The starting design was an antibody Fv against the RQC P-site tRNA stabilizing factor from Bacillota.

Target: MRLDKFLKVSRVIKRRTVANEAADGGRVSINGKVVKPSYEVKVGDVVEIKFGDKISKFEIIQIPKVQGKDIGEYIKIL

Starting Fv: VH: DVKLQESGGGLVQPGGSLKLSCAASGFTFSSYDMSWVRQTPEKRLEWVAYIFSSGGSTYYPDTVKGRFTISRDNAKNTLYLQMNSLKEDTAMYYCARVQLLTFLSLGFDVWGAGTTVTVSS VL: DIQMTQSPSSLSASLGGKVTITCKASQDIDNDVAWYQHKPGKGPRLLIHYASKLEPGIPSRFSGSGSGRDYSFSISNLEPEDIATYYCLQDYDDFTFGGGTKLEIK

Numbering runs sequentially along each chain; H: and L: mark heavy- and light-chain residues, and target residues have no prefix. All structures and binding outcomes were computed, and none was measured.

CDR-H3 lay across a largely hydrophobic patch including V12, F51, F58, I75 and I77. CDR-H1 met the G52–D53 loop, and CDR-H2 reached E21 on a helix. Salt bridges joined H:D33 to R27, L:D32 to K14 and L:D94 to R15.

## Variant 1: H:G56S and H:L100F

H:G56 in CDR-H2 grazed E21, while H:L100 in CDR-H3 packed against F51 and K54. Following both mutations, the complex was predicted to be much less stable. No reliable pose emerged, and this variant alone could not separate their effects.

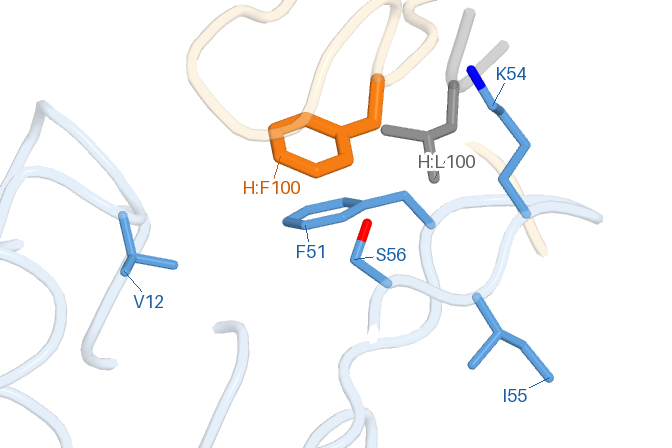
H:L100F near F51 and K54, with the old side chain gray, the new one orange and target residues blue. The close-ups each come from a single predicted structure, whose polar contacts are dashed; the text counts only contacts that most of the models share.

## Variant 2: H:L100F

The leucine against F51 and K54 became phenylalanine, this time by itself. The modelled complex seemed far more loosely bound, again without a dependable pose. The larger ring may have been hard to accommodate in these surroundings.

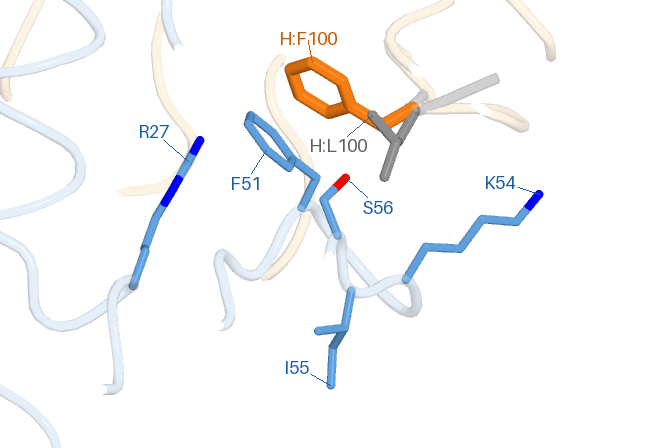
H:L100F laid onto the earlier design's pose, near F51 and K54.

## Variant 3: H:Y32T

H:Y32 in CDR-H1 rested on G52 and hydrogen-bonded to D53. Judged against the parent sequence, the variant's predicted hold was looser, and its placement uncertain. Threonine keeps a hydroxyl but probably lacked the reach and flat surface to cover this loop.

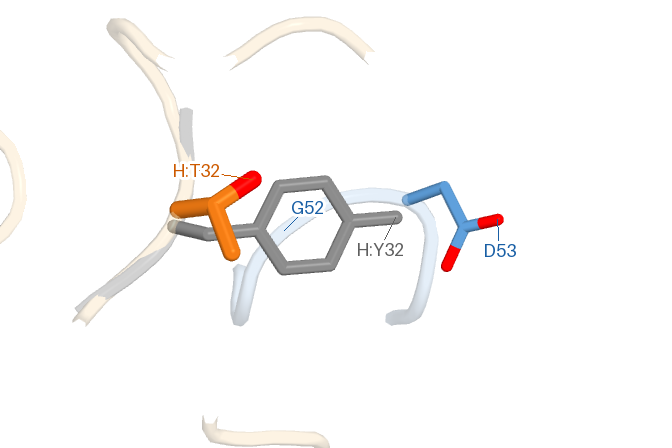
H:Y32T laid onto the earlier design's pose, beside G52 and D53.

## Variant 4: H:D33E

H:D33 in CDR-H1 formed the salt bridge with R27. Once it was lengthened to glutamate, the computed interaction was roughly preserved. The bridge survived, while H:S31 switched its hydrogen bonding from G52 to D53 and H:Y32 let go of both. Either acid apparently suited the site, and the parent sequence was retained.

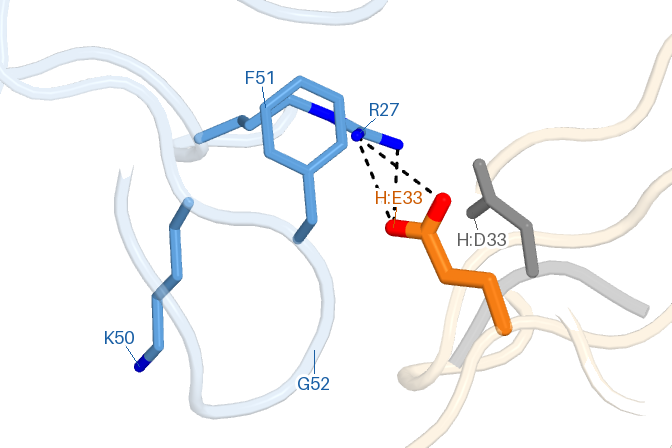
H:D33E with R27, F51 and G52.

## Variant 5: H:F52G and H:L100F

H:F52 in CDR-H2 packed on E21, A22 and R27, and H:L100 on F51 and K54. The double mutant was predicted to perform better and became the parent sequence. H:F100 packed on F51, which H:L104 released. H:G52 hardly reached E21, but H:S54 now packed and hydrogen-bonded there. Removing one ring may have let the Fv settle in a way that accommodated the other, although H:F52G was never tried alone.

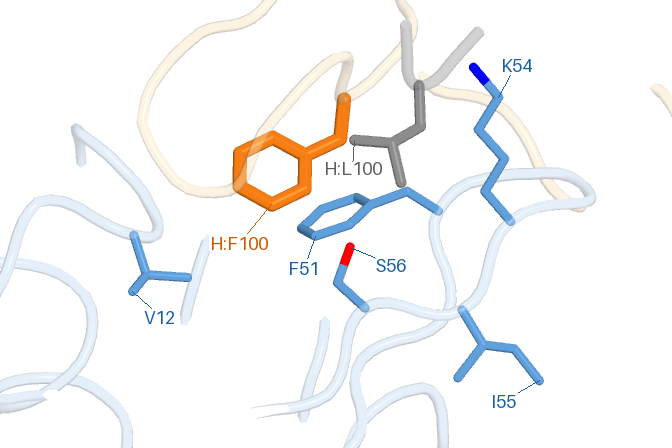
H:L100F near V12, F51 and K54.

## Variant 6: H:F100I and L:D32E

H:F100 lay against F51, and L:D32 in CDR-L1 paired with R11 and K14. The model suggested that these mutations left affinity far lower, and it found no convincing pose. Either losing the ring or lengthening the acid could have been responsible.

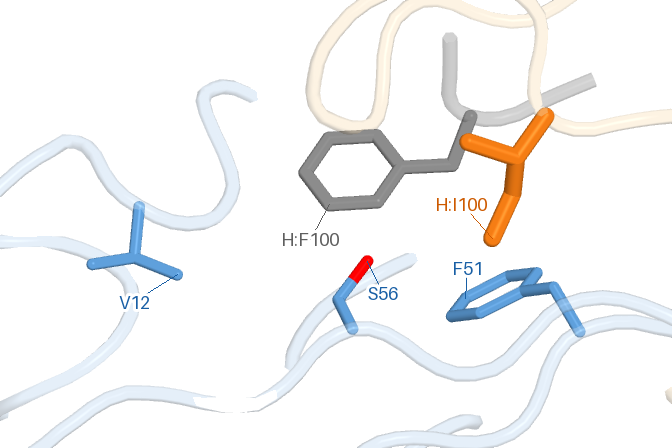
H:F100I near V12, F51 and S56.

## Variant 7: H:Q99H

H:Q99 in CDR-H3 leaned on K54. Following H:Q99H, the predicted complex was much less stable and had no well-defined arrangement. A rigid imidazole perhaps fitted poorly where flexible glutamine had followed the lysine.

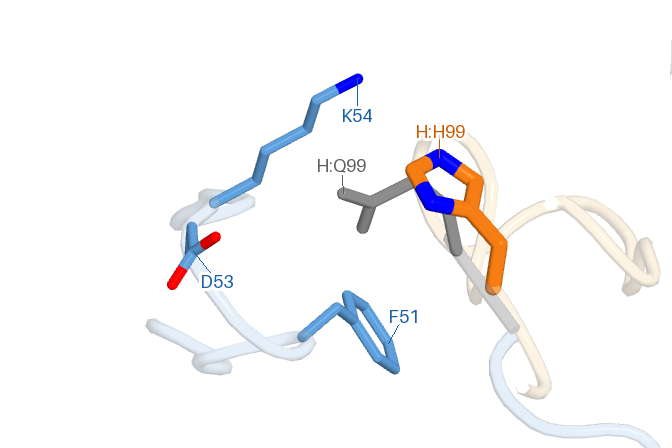
H:Q99H beside F51, D53 and K54.

## Variant 8: H:Y59A

H:Y59 in CDR-H2 packed against R15. With alanine there, the modelled complex seemed more loosely bound. H:A59 touched T17 instead, and H:G55 and H:G56 lost their backbone hydrogen bonds to E21. Despite new light-chain contacts with R11 and K14, a methyl group apparently could not replace a ring lying along arginine.

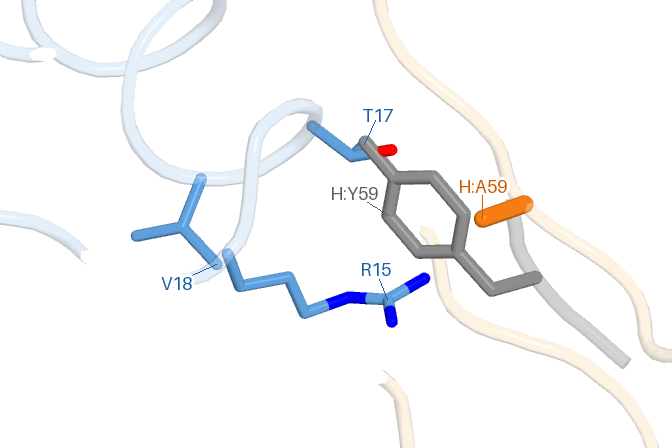
H:Y59A with R15, T17 and V18.

## Variant 9: H:F103W

H:F103 in CDR-H3 sat against S56, K57, F58, I75 and I77. Relative to the parent sequence, the tryptophan variant's predicted hold was far looser. No pose could be trusted, but the indole may have been too bulky for this strand surface.

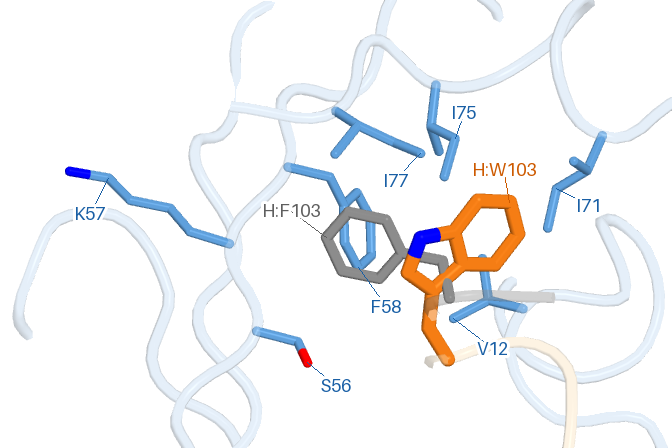
H:F103W among S56, F58, I75 and I77.

## Variant 10: H:D33L

This mutation put a hydrophobic side chain in place of the acid paired with R27. Once it was made, the computed interaction was undermined. The pose shifted, H:L33 packed on E21, and H:S53 took over hydrogen bonding to E21 from H:S54. Leucine was probably a poor match for such charged neighbours.

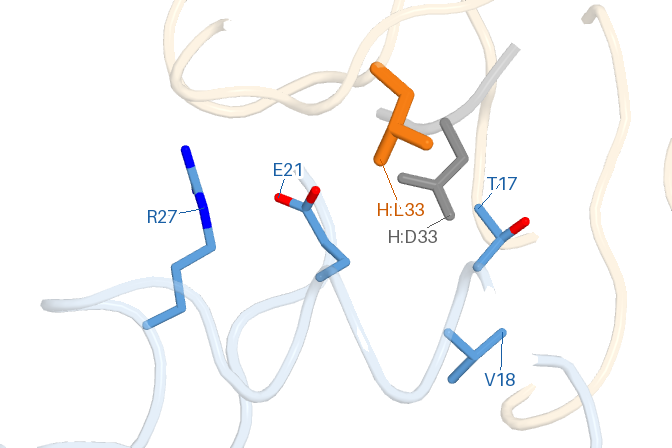
H:D33L with E21 and R27.

## Variant 11: H:G52W and H:S57R

In CDR-H2, H:G52 only brushed E21, while H:S57 hydrogen-bonded to E21 and the T17 backbone. This form was predicted to perform far worse than the parent sequence, with no credible pose. Two large side chains plausibly crowded the helix, though neither was tested separately.

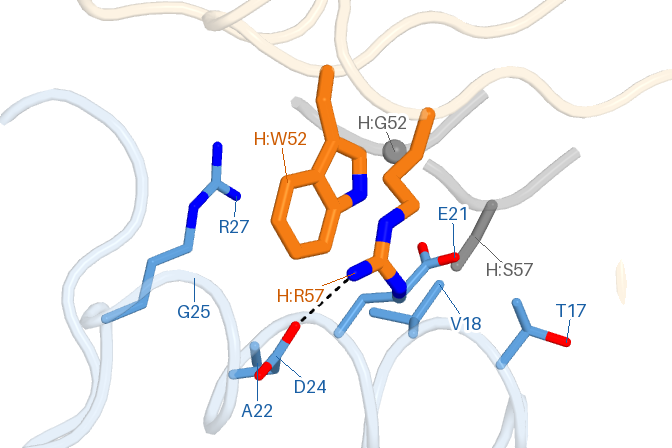
H:G52W and H:S57R near T17, V18, E21 and R27.

## Variant 12: L:D30I

L:D30 in CDR-L1 made only glancing contact with I71. The model suggested that isoleucine left affinity higher, and this variant became the parent sequence. L:I30 packed on D70 and H:L104 reached I71, although L:D32 lost its bridge to R11. Exchanging an acid near D70 for a packing surface may have relieved repulsion.

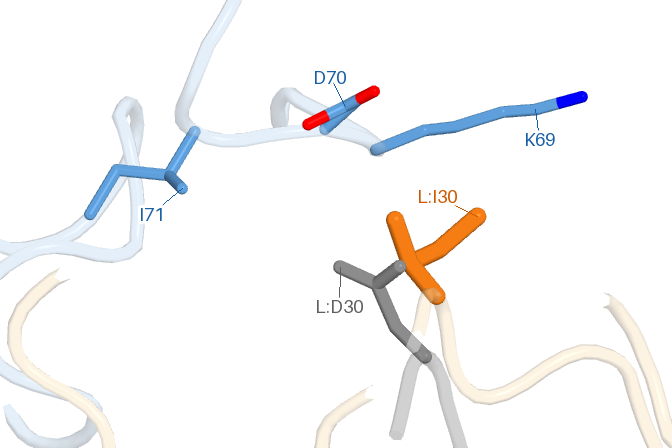
L:D30I beside K69, D70 and I71.

## Variant 13: H:D33F

H:D33, still paired with R27, was replaced by an aromatic residue. Following H:D33F, the complex was predicted to be much less stable. The ring packed on V18 and F51, but the salt bridge went, as did the contacts of H:S54 and H:G55 with E21. As with leucine, hydrophobic bulk here seemed to disturb the neighbouring polar contacts.

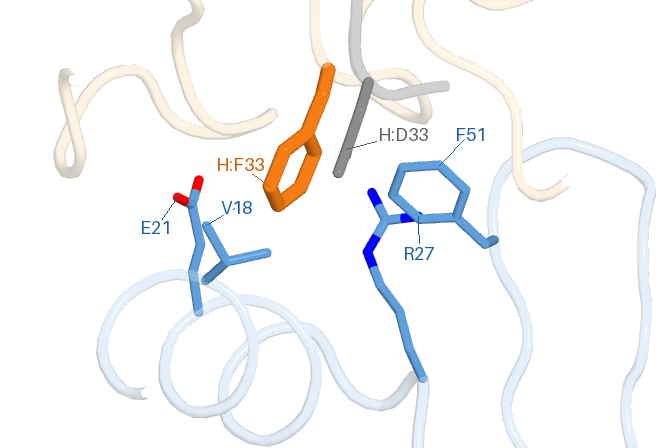
H:D33F among V18, E21, R27 and F51.

## Variant 14: L:Y92D

L:Y92 in CDR-L3 packed on R11 and hydrogen-bonded to it through its own backbone. With aspartate, the modelled complex seemed more loosely bound. L:D92 formed a salt bridge with R11, but L:I30 left D70 and H:L104 left F58. An exposed ion pair was probably worth less than the packing it cost.

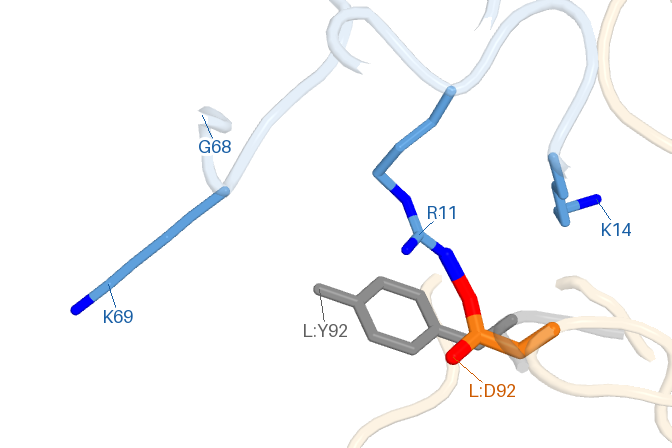
L:Y92D with R11, K14 and K69.

## Variant 15: H:L101I

H:L101 in CDR-H3 scarcely touched K54. Judged against the parent sequence, the isoleucine variant's predicted hold was looser. H:I101 made no lasting target contact, H:F103 took over V12 and F58 from H:L104, and L:I30 lost D70. Branching nearer the backbone may have reshaped the loop.

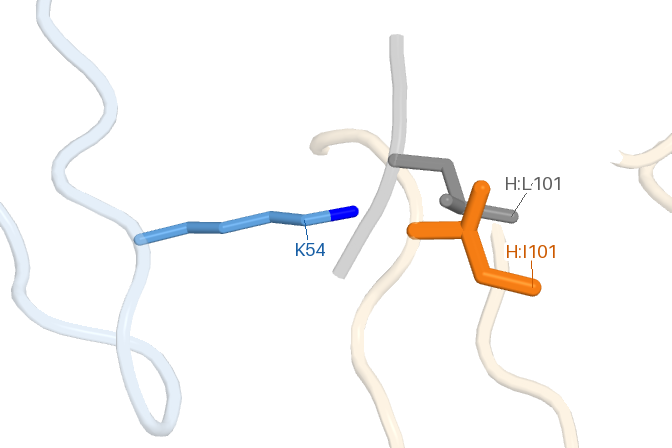
H:L101I near K54.

## Variant 16: H:S57P

H:S57 packed on T17 and V18 and hydrogen-bonded to E21 through both backbone and side chain. Once proline was introduced, the computed interaction was severely undermined. H:P57 still packed on T17 and E21, but H:S54 lost E21 and H:D33 lost R27. Proline has neither an amide hydrogen nor a hydroxyl, which likely unravelled the network around E21.

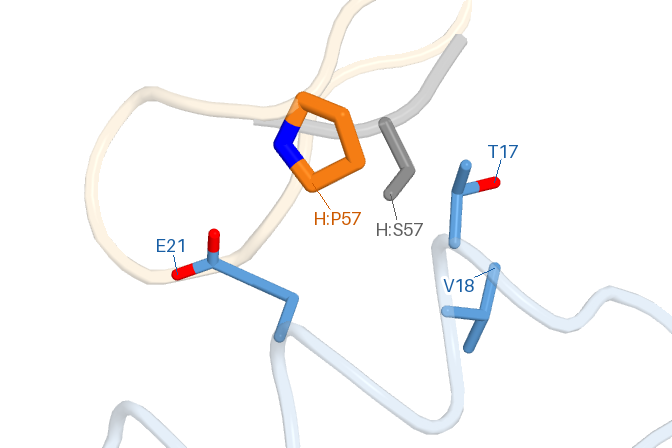
H:S57P against T17, V18 and E21.

## Variant 17: H:L104F

H:L104 in CDR-H3 packed on V12, F58 and I71. The phenylalanine form was predicted to perform far better than the parent sequence and was carried forward. H:F104 kept those partners and added F51, S56, I75 and I77. H:D33 lost R27 and ended up close to the like-charged E21, but fuller filling of the hydrophobic patch apparently outweighed that cost.

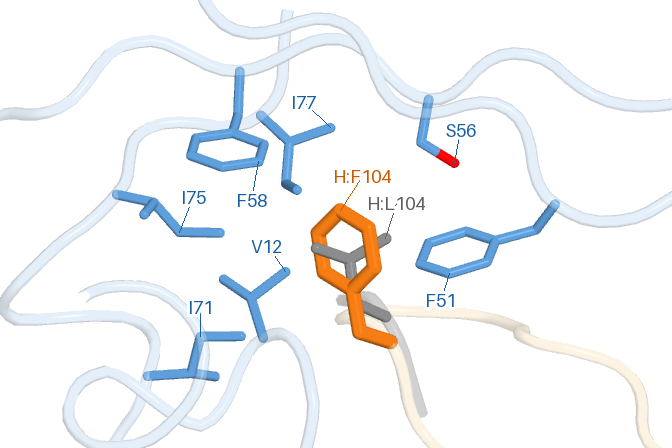
H:L104F among V12, F51, F58, I71, I75 and I77.

## The final design

The best design combined H:F52G, H:L100F, H:L104F and L:D30I. It had a confidently modelled interface and was predicted to bind far better than the start.

Final Fv: VH: DVKLQESGGGLVQPGGSLKLSCAASGFTFSSYDMSWVRQTPEKRLEWVAYIGSSGGSTYYPDTVKGRFTISRDNAKNTLYLQMNSLKEDTAMYYCARVQFLTFFSLGFDVWGAGTTVTVSS VL: DIQMTQSPSSLSASLGGKVTITCKASQDIINDVAWYQHKPGKGPRLLIHYASKLEPGIPSRFSGSGSGRDYSFSISNLEPEDIATYYCLQDYDDFTFGGGTKLEIK

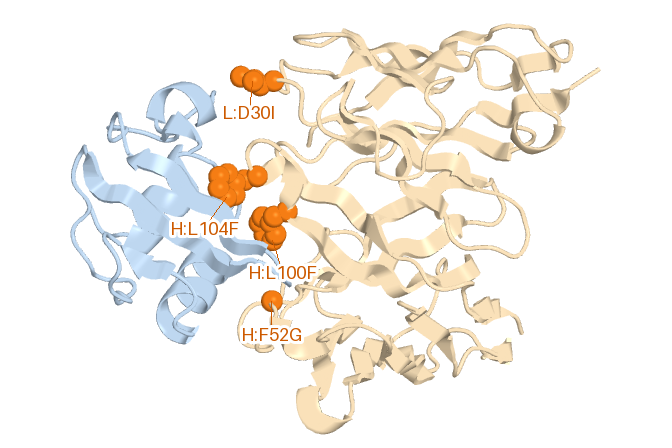
The whole final complex, with the target pale blue, the binder pale orange and side chains that differ from the start as orange spheres.

The predictions favored phenylalanines on the target's hydrophobic patch: H:F104 at its centre, H:F103 on I71 and I77, and H:F100 on F51, the last only in company with H:F52G. At the helix they favored small CDR-H2 residues, with H:S54 and H:S57 hydrogen-bonding to E21. Around the rim they favored tyrosines at H:32, H:59 and L:92, against G52–D53, R15 and R11 respectively, and isoleucine at L:30 beside D70. Light-chain aspartates remained paired with K14 and R15. An acid suited H:33 better than the hydrophobic residues tried, although its bridge to R27 proved dispensable.

The predictions argued against tryptophan at H:103, proline or added bulk in CDR-H2, histidine at H:99, isoleucine at H:101, and trading a well-packed rim tyrosine for a smaller residue, even one that gained a salt bridge.